The target was a DUF4145 domain-containing protein from Eubacteriales.

Target sequence: MTHYLDRIWLYSEFYGEHLRISVQLHEDGNSYAAFLLLFNILELLCKSLKESDDGNVVSDIKWMLDNALITPEEEAFLNGQDGIRKIRNIMTHRNLYEYCFEDDGIVYSFANSETWDIAYANYAPHIIEIMYNAIVNKG

Starting nanobody, numbered sequentially rather than by an antibody scheme: EVQLVESGGGLVQAGESLRLSCAASGSSSRPAVMGWYRQPPGKQREGVAAIGSRGNGQYAESVKGRFAISKANAKNTVYLQMNSLRPEDTAVYYCKVIIRLETYWGQGTQVTVSS

Computed backbone of the complex, before any changes:
Amino acid sequence: MTHYLDRIWLYSEFYGEHLRISVQLHEDGNSYAAFLLLFNILELLCKSLKESDDGNVVSDIKWMLDNALITPEEEAFLNGQDGIRKIRNIMTHRNLYEYCFEDDGIVYSFANSETWDIAYANYAPHIIEIMYNAIVNKG
Amino acid sequence: EVQLVESGGGLVQAGESLRLSCAASGSSSRPAVMGWYRQPPGKQREGVAAIGSRGNGQYAESVKGRFAISKANAKNTVYLQMNSLRPEDTAVYYCKVIIRLETYWGQGTQVTVSS
């Protein structure tokens, strides 16, 4: 994990520092806030790699695939409707009290703050890895 | 290096109880997430219970009301109290601990429930 964050920091001190803050928020038990910050940095990084403010995060992630910055599997992970994209939509547009996710047979309500600990731990490492891969592939 | 020490497994009869424990050592950071998983004979590993920073447990439907997960933060130890055990609870039970976004697995402890 640390090496991904250090390399992102070399691309952008601002993005690297705020991803470190996101991880620290999670370690301190503030995982909903950690996830909000993580998604915000992902969106900003996409704009920086694309060098354009046009489009939304879904289209920007597709742009990264189309430009060989990420793999089809990584694009599907970020844009798939039953994973990260669903979580982003719940956080911004939905009544989180009505939603849950299932992982390995355990059902987690988004209304419980513990759920965000589990979700962040399950998803954040791969999100950060994809951000790292996109930076490296951009050159 | 992080090390996990699991204990509490064994052979019991249906309806009896067992308590599993898993102590994490070798890190100055507290685990953000701890959990219990099991692998029944001939099946894939499945989640049993998980506990996060607030100390509230989340459970697989098959164990709700019978199992209780808890932790002792001062000891970096997670527990699984298993009550009203059934033959279908027979499995190797693994603890999982996440410290600074790194996942650690215990070696597993056998739980066998006879009818």
């Amino acid at each position: 994990m640390t090496h991904y964050l250090d390399r992102i920091w070399l691309y952008s001190e601002f993005y690297g520092e705020h991803l470190r803050i996101s991880v620290q928020l999670h370690e301190d038990g503030n995982s909903y806030a950690a996830f909000l910050l993580l998604f915000n940095i992902l969106e900003l990084l996409c704009k920086s790699l694309k060098e354009s403010d046009d489009g939304n995060v879904v289209s920007d992630i597709k742009w990264m695939l189309d430009n060989a910055l990420i793999t089809p599997e990584e694009e599907a992970f970020l844009n798939g409707q039953d994973g990260i994209r669903k979580i982003r939509n719940i956080m911004t547009h939905r009544n989180l009290y009505e939603y849950c996710f299932e992982d390995d047979g355990i059902v987690y309500s988004f209304a419980n703050s513990e759920t965000w600990d589990i979700a962040y731990a399950n998803y954040a490492p791969h999100i950060i890895e994809i951000m790292y891969n996109a930076i490296v592939n951009k050159g | 290096e992080v090390q996990l020490v699991e204990s509490g497994g064994g052979l019991v009869q249906a309806g009896e109880s067992l308590r599993l424990s898993c102590a994490a050592s070798g890190s100055s950071s507290r685990p953000a997430v701890m959990g219990w998983y099991r692998q029944p004979p001939g099946k894939q590993r499945e989640g049993v219970a998980a506990i996060g920073s607030r100390g509230n447990g989340q459970y697989a439907e098959s164990v709700k009301g019978r199992f209780a997960i808890s932790k002792a933060n001062a000891k970096n130890t997670v527990y699984l109290q298993m009550n009203s055990l059934r033959p279908e609870d027979t499995a190797v039970y693994y603890c999982k601990v996440i410290i600074r976004l790194e996942t650690y697995w215990g070696q597993g402890t056998q739980v066998t429930v006879s009818s």

All structures and outcomes below were computed, and none was confirmed by experiment.

## Design 1: G52K and S53T

In the binder's CDR2, the backbone of G52 hydrogen-bonded to target E114, and S53 bonded to target E114 and D117. When G52K and S53T were introduced, predicted binding was greatly weakened. No reliable complex emerged. Lysine might complement these acidic residues, but it may not have fitted where the backbone approached so closely.

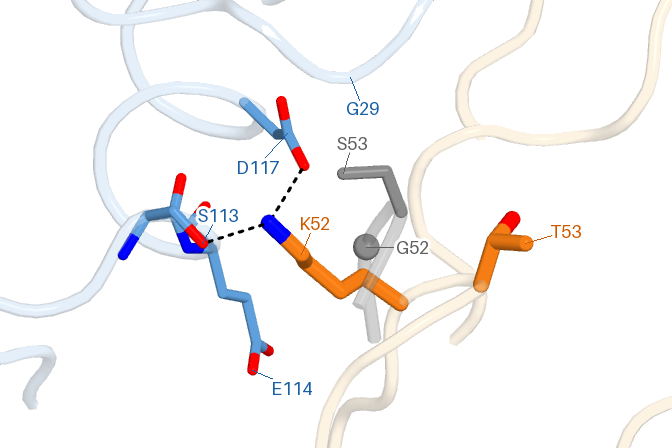
G52K and S53T near target E114 and D117, with old side chains in gray, new ones in orange and target residues in blue. These views use one predicted model apiece and draw its polar contacts as dashes; only those that persist from model to model count as bonds in the text.

## Design 2: A32P and G52R

A32, in CDR1, rested against target H26, while G52 bonded to target E114. Once A32P and G52R were introduced, the nanobody became a much weaker binder in the model. Its placement was uncertain, and either proline's rigidity or arginine's bulk could have been responsible.

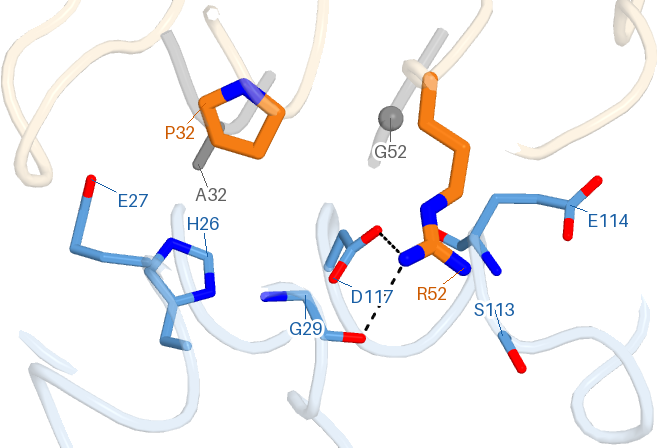
A32P and G52R with target H26, E27, E114 and D117.

## Design 3: V33I and G52P

V33, in CDR1, lay against target D117 and I118, near the bond from G52 to target E114. Together, V33I and G52P sharply reduced predicted affinity. No dependable binding mode was found. Proline restricts the backbone and lacks an amide hydrogen, which may have disturbed CDR2, although the larger isoleucine could also have contributed.

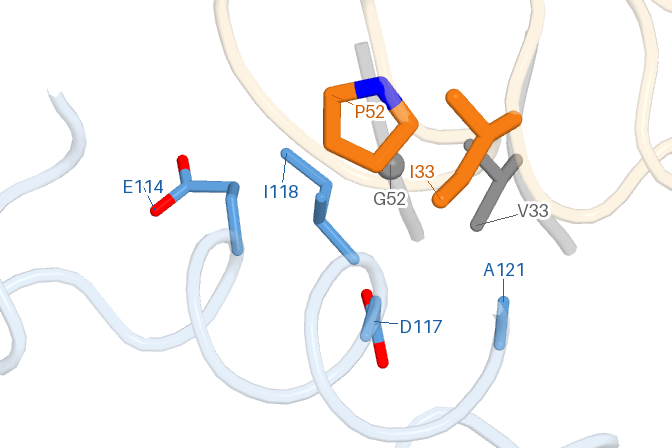
V33I and G52P with target E114, D117, I118 and A121.

## Design 4: L101R

L101, in CDR3, sat among target M1, V23, H26, Y120 and P125. With L101R, the nanobody was expected to bind far less avidly. It could not be placed with confidence. This lone change suggested that the largely nonpolar patch accommodated a long, charged side chain poorly.

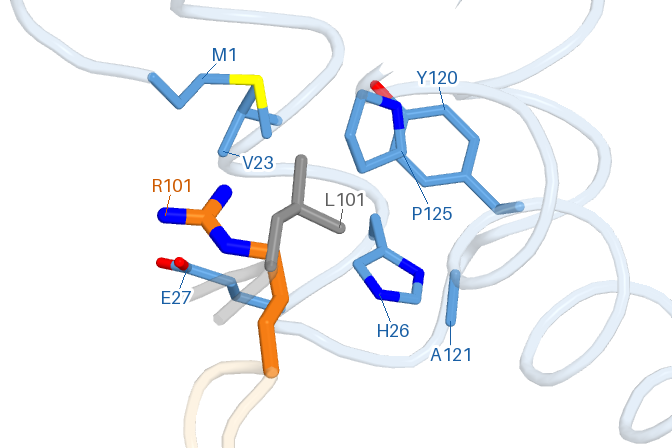
L101R with target M1, V23, H26, Y120 and P125.

## Design 5: G52Q and Y59L

Both changes fell in CDR2, where G52 bonded to target E114 and Y59 grazed target I106 and V107. G52Q and Y59L left the nanobody binding much less tightly in the prediction, without a trustworthy complex. Glutamine is uncharged, so the recurring difficulty at position 52 may have been size, though Y59L was not tested separately.

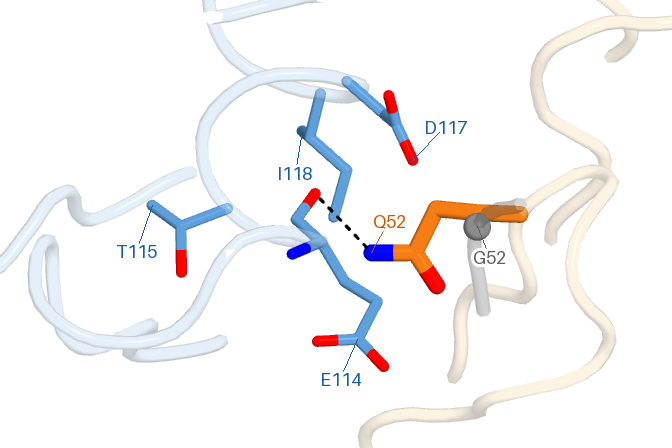
G52Q with target E114, T115, D117 and I118.

## Design 6: V33N and K96Y

V33 contacted target D117 and I118, and K96, in CDR3, only brushed target N122. Relative to the working design, still the starting sequence, the computed outcome of V33N and K96Y was a large loss. The binding mode was unresolved. Asparagine may have suited target I118 poorly, or the tyrosine ring may have crowded the interface.

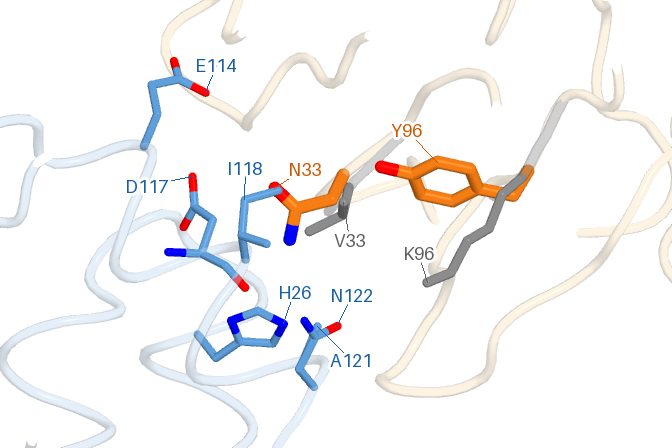
V33N and K96Y, laid onto the earlier design's pose, with target D117, I118, A121 and N122.

## Design 7: Q58Y and L101I

Q58, in CDR2, leaned on target Y108, and L101 occupied the patch around target V23 and Y120. When Q58Y and L101I were introduced, predicted binding was essentially unchanged, and neither was kept. Y58 retained target Y108 and added a hydrogen bond to target E114, while I101 held the patch except for H26. New hydrogen bonds formed elsewhere, but backbone bonds from G52 to target E114 and from S53 to target D117 disappeared, so gains and losses may have cancelled.

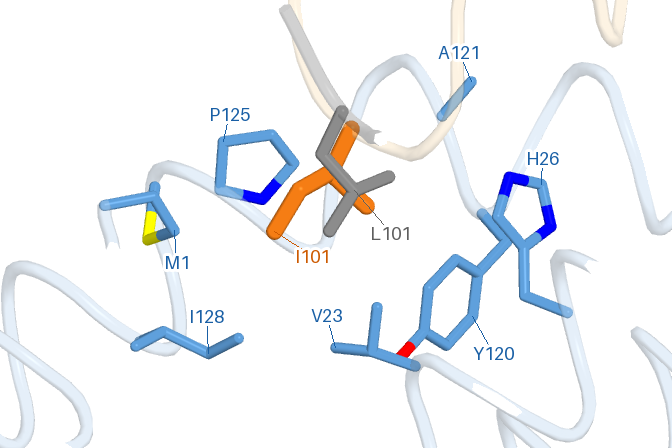
L101I with target M1, V23, H26, Y120 and P125.

## Design 8: G52R and N56H

G52 and N56, both in CDR2, bonded through their backbones to target E114, which N56 also lay against. Once G52R and N56H were introduced, the nanobody was predicted to be a far weaker binder. No credible complex was obtained, consistent with crowding around target E114 by either larger residue.

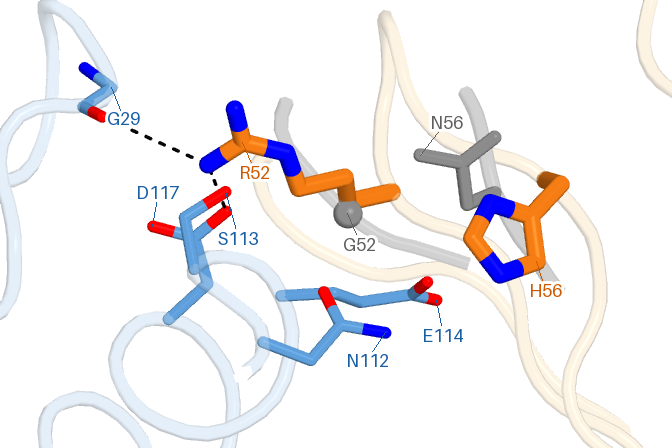
G52R and N56H with target N112, S113, E114 and D117.

## Design 9: A32S

A32 touched target H26 without hydrogen-bonding to it. A32S improved predicted affinity, and this variant became the working design. S32 kept the contact and added a hydrogen bond to H26, probably because a small hydroxyl group could reach the imidazole without crowding it. Elsewhere, binder E102 gained a bond to the backbone of target M1, and L101 lost contact with target H26.

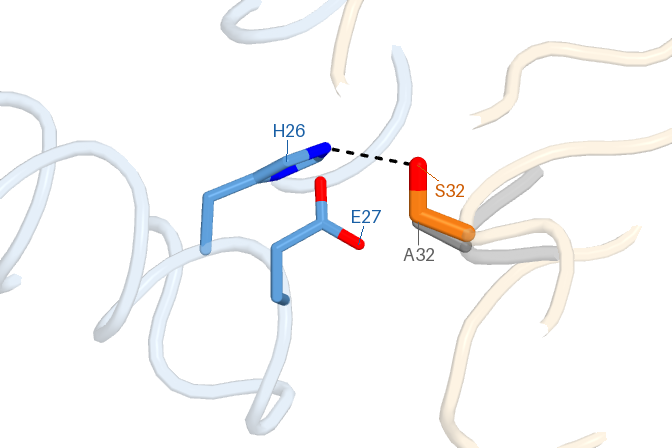
A32S with target H26 and E27.

## Design 10: S32A and S53V

S32 hydrogen-bonded to target H26, and S53 engaged target D117 through both backbone and side chain. With S32A and S53V, the nanobody was expected to bind less avidly, so both serines stayed. A32 merely touched H26. V53 contacted target G29 and D117 but retained only the backbone bond. Undoing A32S probably explained some of the loss, and removing the hydroxyl beside D117 may have added to it.

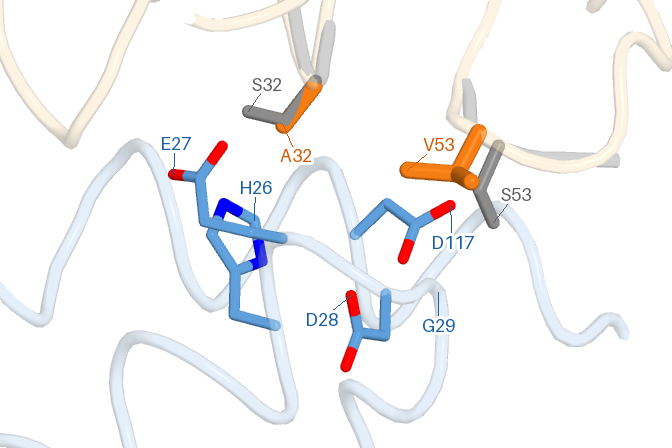
S32A and S53V with target H26, G29 and D117.

## Design 11: R30S and I98V

R30, in CDR1, had no lasting contact with the target, while I98, in CDR3, rested on target A121. R30S and I98V left the nanobody binding more tightly in the model, and both were carried forward. S30 skimmed target E27, V98 still met A121, and binder R54 gained a hydrogen bond to target S113. These small shifts did not clearly explain the gain or show which change produced it.

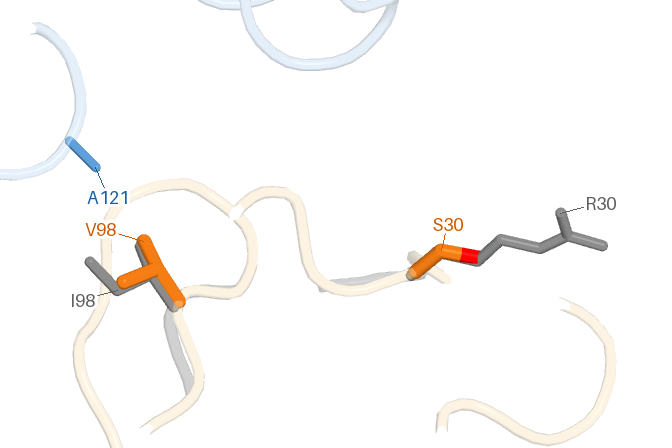
I98V and R30S, with target A121 drawn.

## Design 12: S32T and Q58F

S32 bonded to target H26, and Q58 lay against target Y108. Compared with the working design, the predicted outcome of S32T and Q58F was a gain, and both were adopted. T32 preserved the hydrogen bond and also reached target E27. F58 spread across target Y108, N112, E114 and T115, while binder N56 added a bond to E114. Threonine's extra methyl group and the broad phenyl ring plausibly improved packing, but their contributions were not separated.

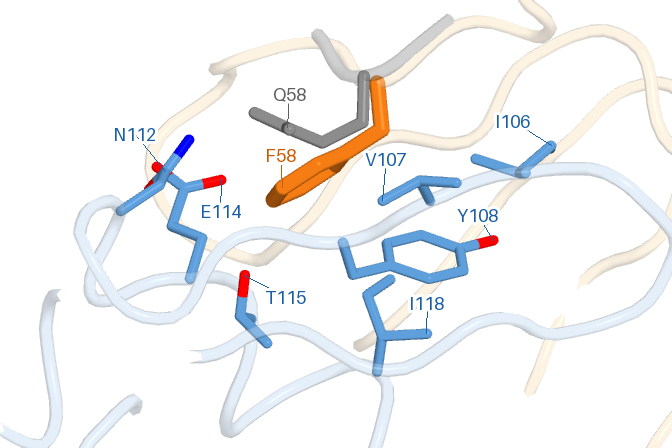
Q58F with target Y108, N112, E114 and T115.

## Design 13: F58Y and Y59F

F58 covered target Y108, N112, E114 and T115, whereas Y59 made only glancing contact with target I106. When F58Y and Y59F were introduced, modelled binding was weakened, and the working design stood. Y58 hydrogen-bonded to target N112 and E114 but lost T115, and F59 still grazed I106. As in design 7, tyrosine at 58 coincided with loss of the bond from G52 to target E114. Its hydroxyl may have shifted CDR2, although an effect of Y59F could not be excluded.

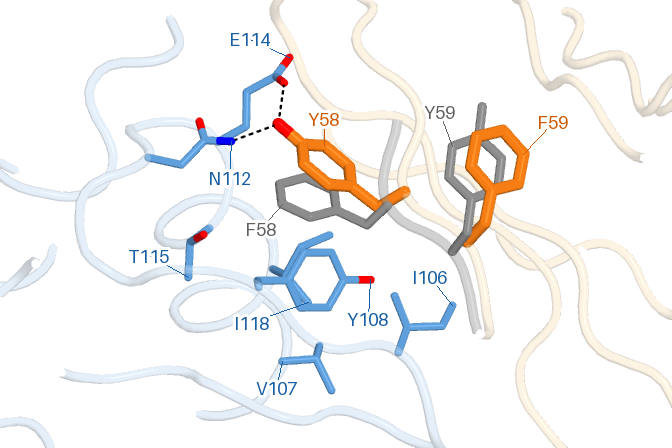
F58Y and Y59F with target I106, Y108, N112, E114 and T115.

## Design 14: L101T

L101 nestled against target M1, V23, Y120 and P125. Once L101T was introduced, the nanobody became a weaker predicted binder, and leucine was retained. T101 only brushed the patch and no longer reached Y120, while binder V33 lost contact with target A121. Threonine was probably too short and polar for a site that had apparently tolerated isoleucine but not arginine.

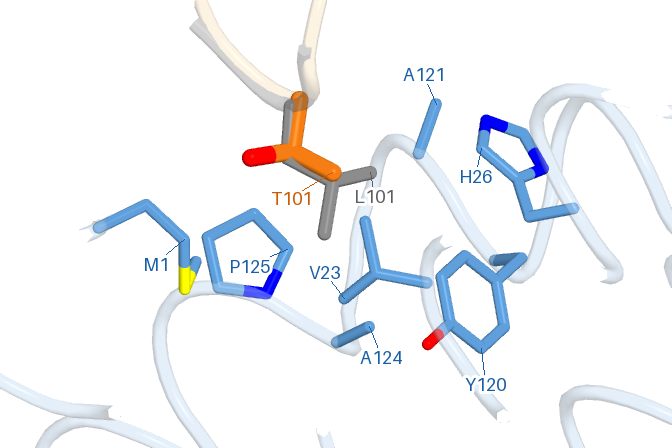
L101T with target M1, V23, Y120 and P125.

## Design 15: A50G and G52T

In CDR2, A50 touched target Y108 and G52 bonded to target E114. A50G and G52T greatly lowered computed affinity and were discarded. G50 lost Y108 and only skimmed target I106. T52 contacted target I118 and bonded to target D117, which also formed a salt bridge with binder R54, but S53 lost its bonds to D117. Even a modest side chain at 52 may have rearranged the loop, with the missing methyl group at 50 a possible further cost.

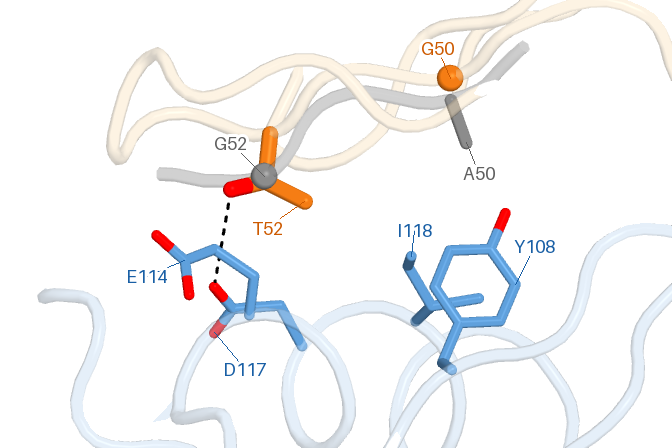
A50G and G52T with target Y108, E114, D117 and I118.

## Design 16: T32W and R54Q

T32 bonded to target H26 and touched target E27, while R54, in CDR2, met target E114 through packing and a backbone bond. With T32W and R54Q, the nanobody was expected to bind much less avidly, and neither was kept. Q54 preserved the E114 contacts, but W32 had no stable partner, and G52 and S53 lost backbone bonds to the target. Tryptophan was probably too large for its site, though losing arginine's charge near acidic residues may also have mattered.

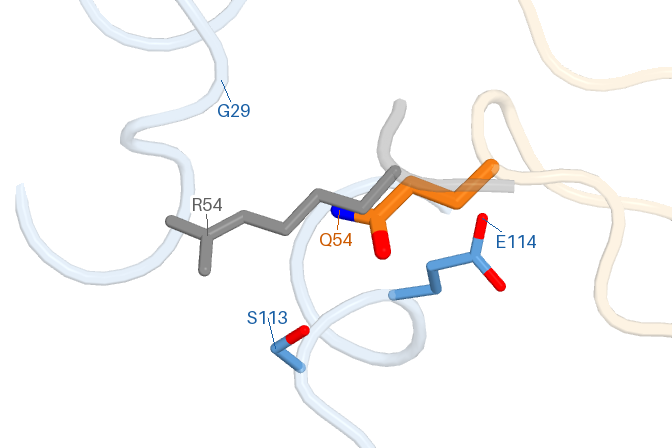
R54Q with target G29, S113 and E114.

## The final design and the target's preferences

The best overall was design 12, which differed from the start by R30S, A32T, Q58F and I98V. It had a confidently modelled interface and far better predicted binding than the starting nanobody.

Final sequence: EVQLVESGGGLVQAGESLRLSCAASGSSSSPTVMGWYRQPPGKQREGVAAIGSRGNGFYAESVKGRFAISKANAKNTVYLQMNSLRPEDTAVYYCKVVIRLETYWGQGTQVTVSS

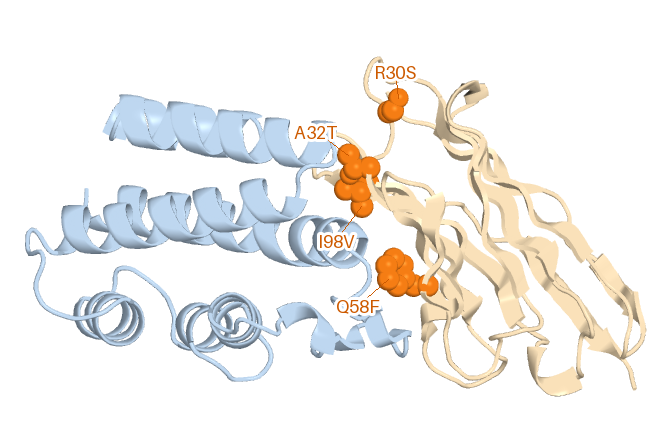
The final complex, with the target in pale blue, the binder in pale orange and side chains that differ from the start as orange spheres.

The predictions favored a compact CDR2 whose backbone, from G52 to N56, bonded to target E114 and D117, with serine at 53 supplying a hydroxyl to D117. They also favored a small hydroxyl-bearing residue at binder position 32 against target H26, and a leucine-sized hydrophobic residue at 101 against target M1, V23, Y120 and P125. The best design placed phenylalanine at 58 beside target Y108, valine at 33 against target I118 and valine at 98 against target A121, although none of these was tested alone. Its framework residues Y37 and G47, never varied, held target D104.

The predictions argued most consistently against any replacement tried for G52, albeit always alongside a second change. They also disfavored arginine or threonine at 101 and, less directly, proline or tryptophan at 32. Extra polar contacts brought no predicted benefit in designs that gave up the existing CDR2 backbone bonds.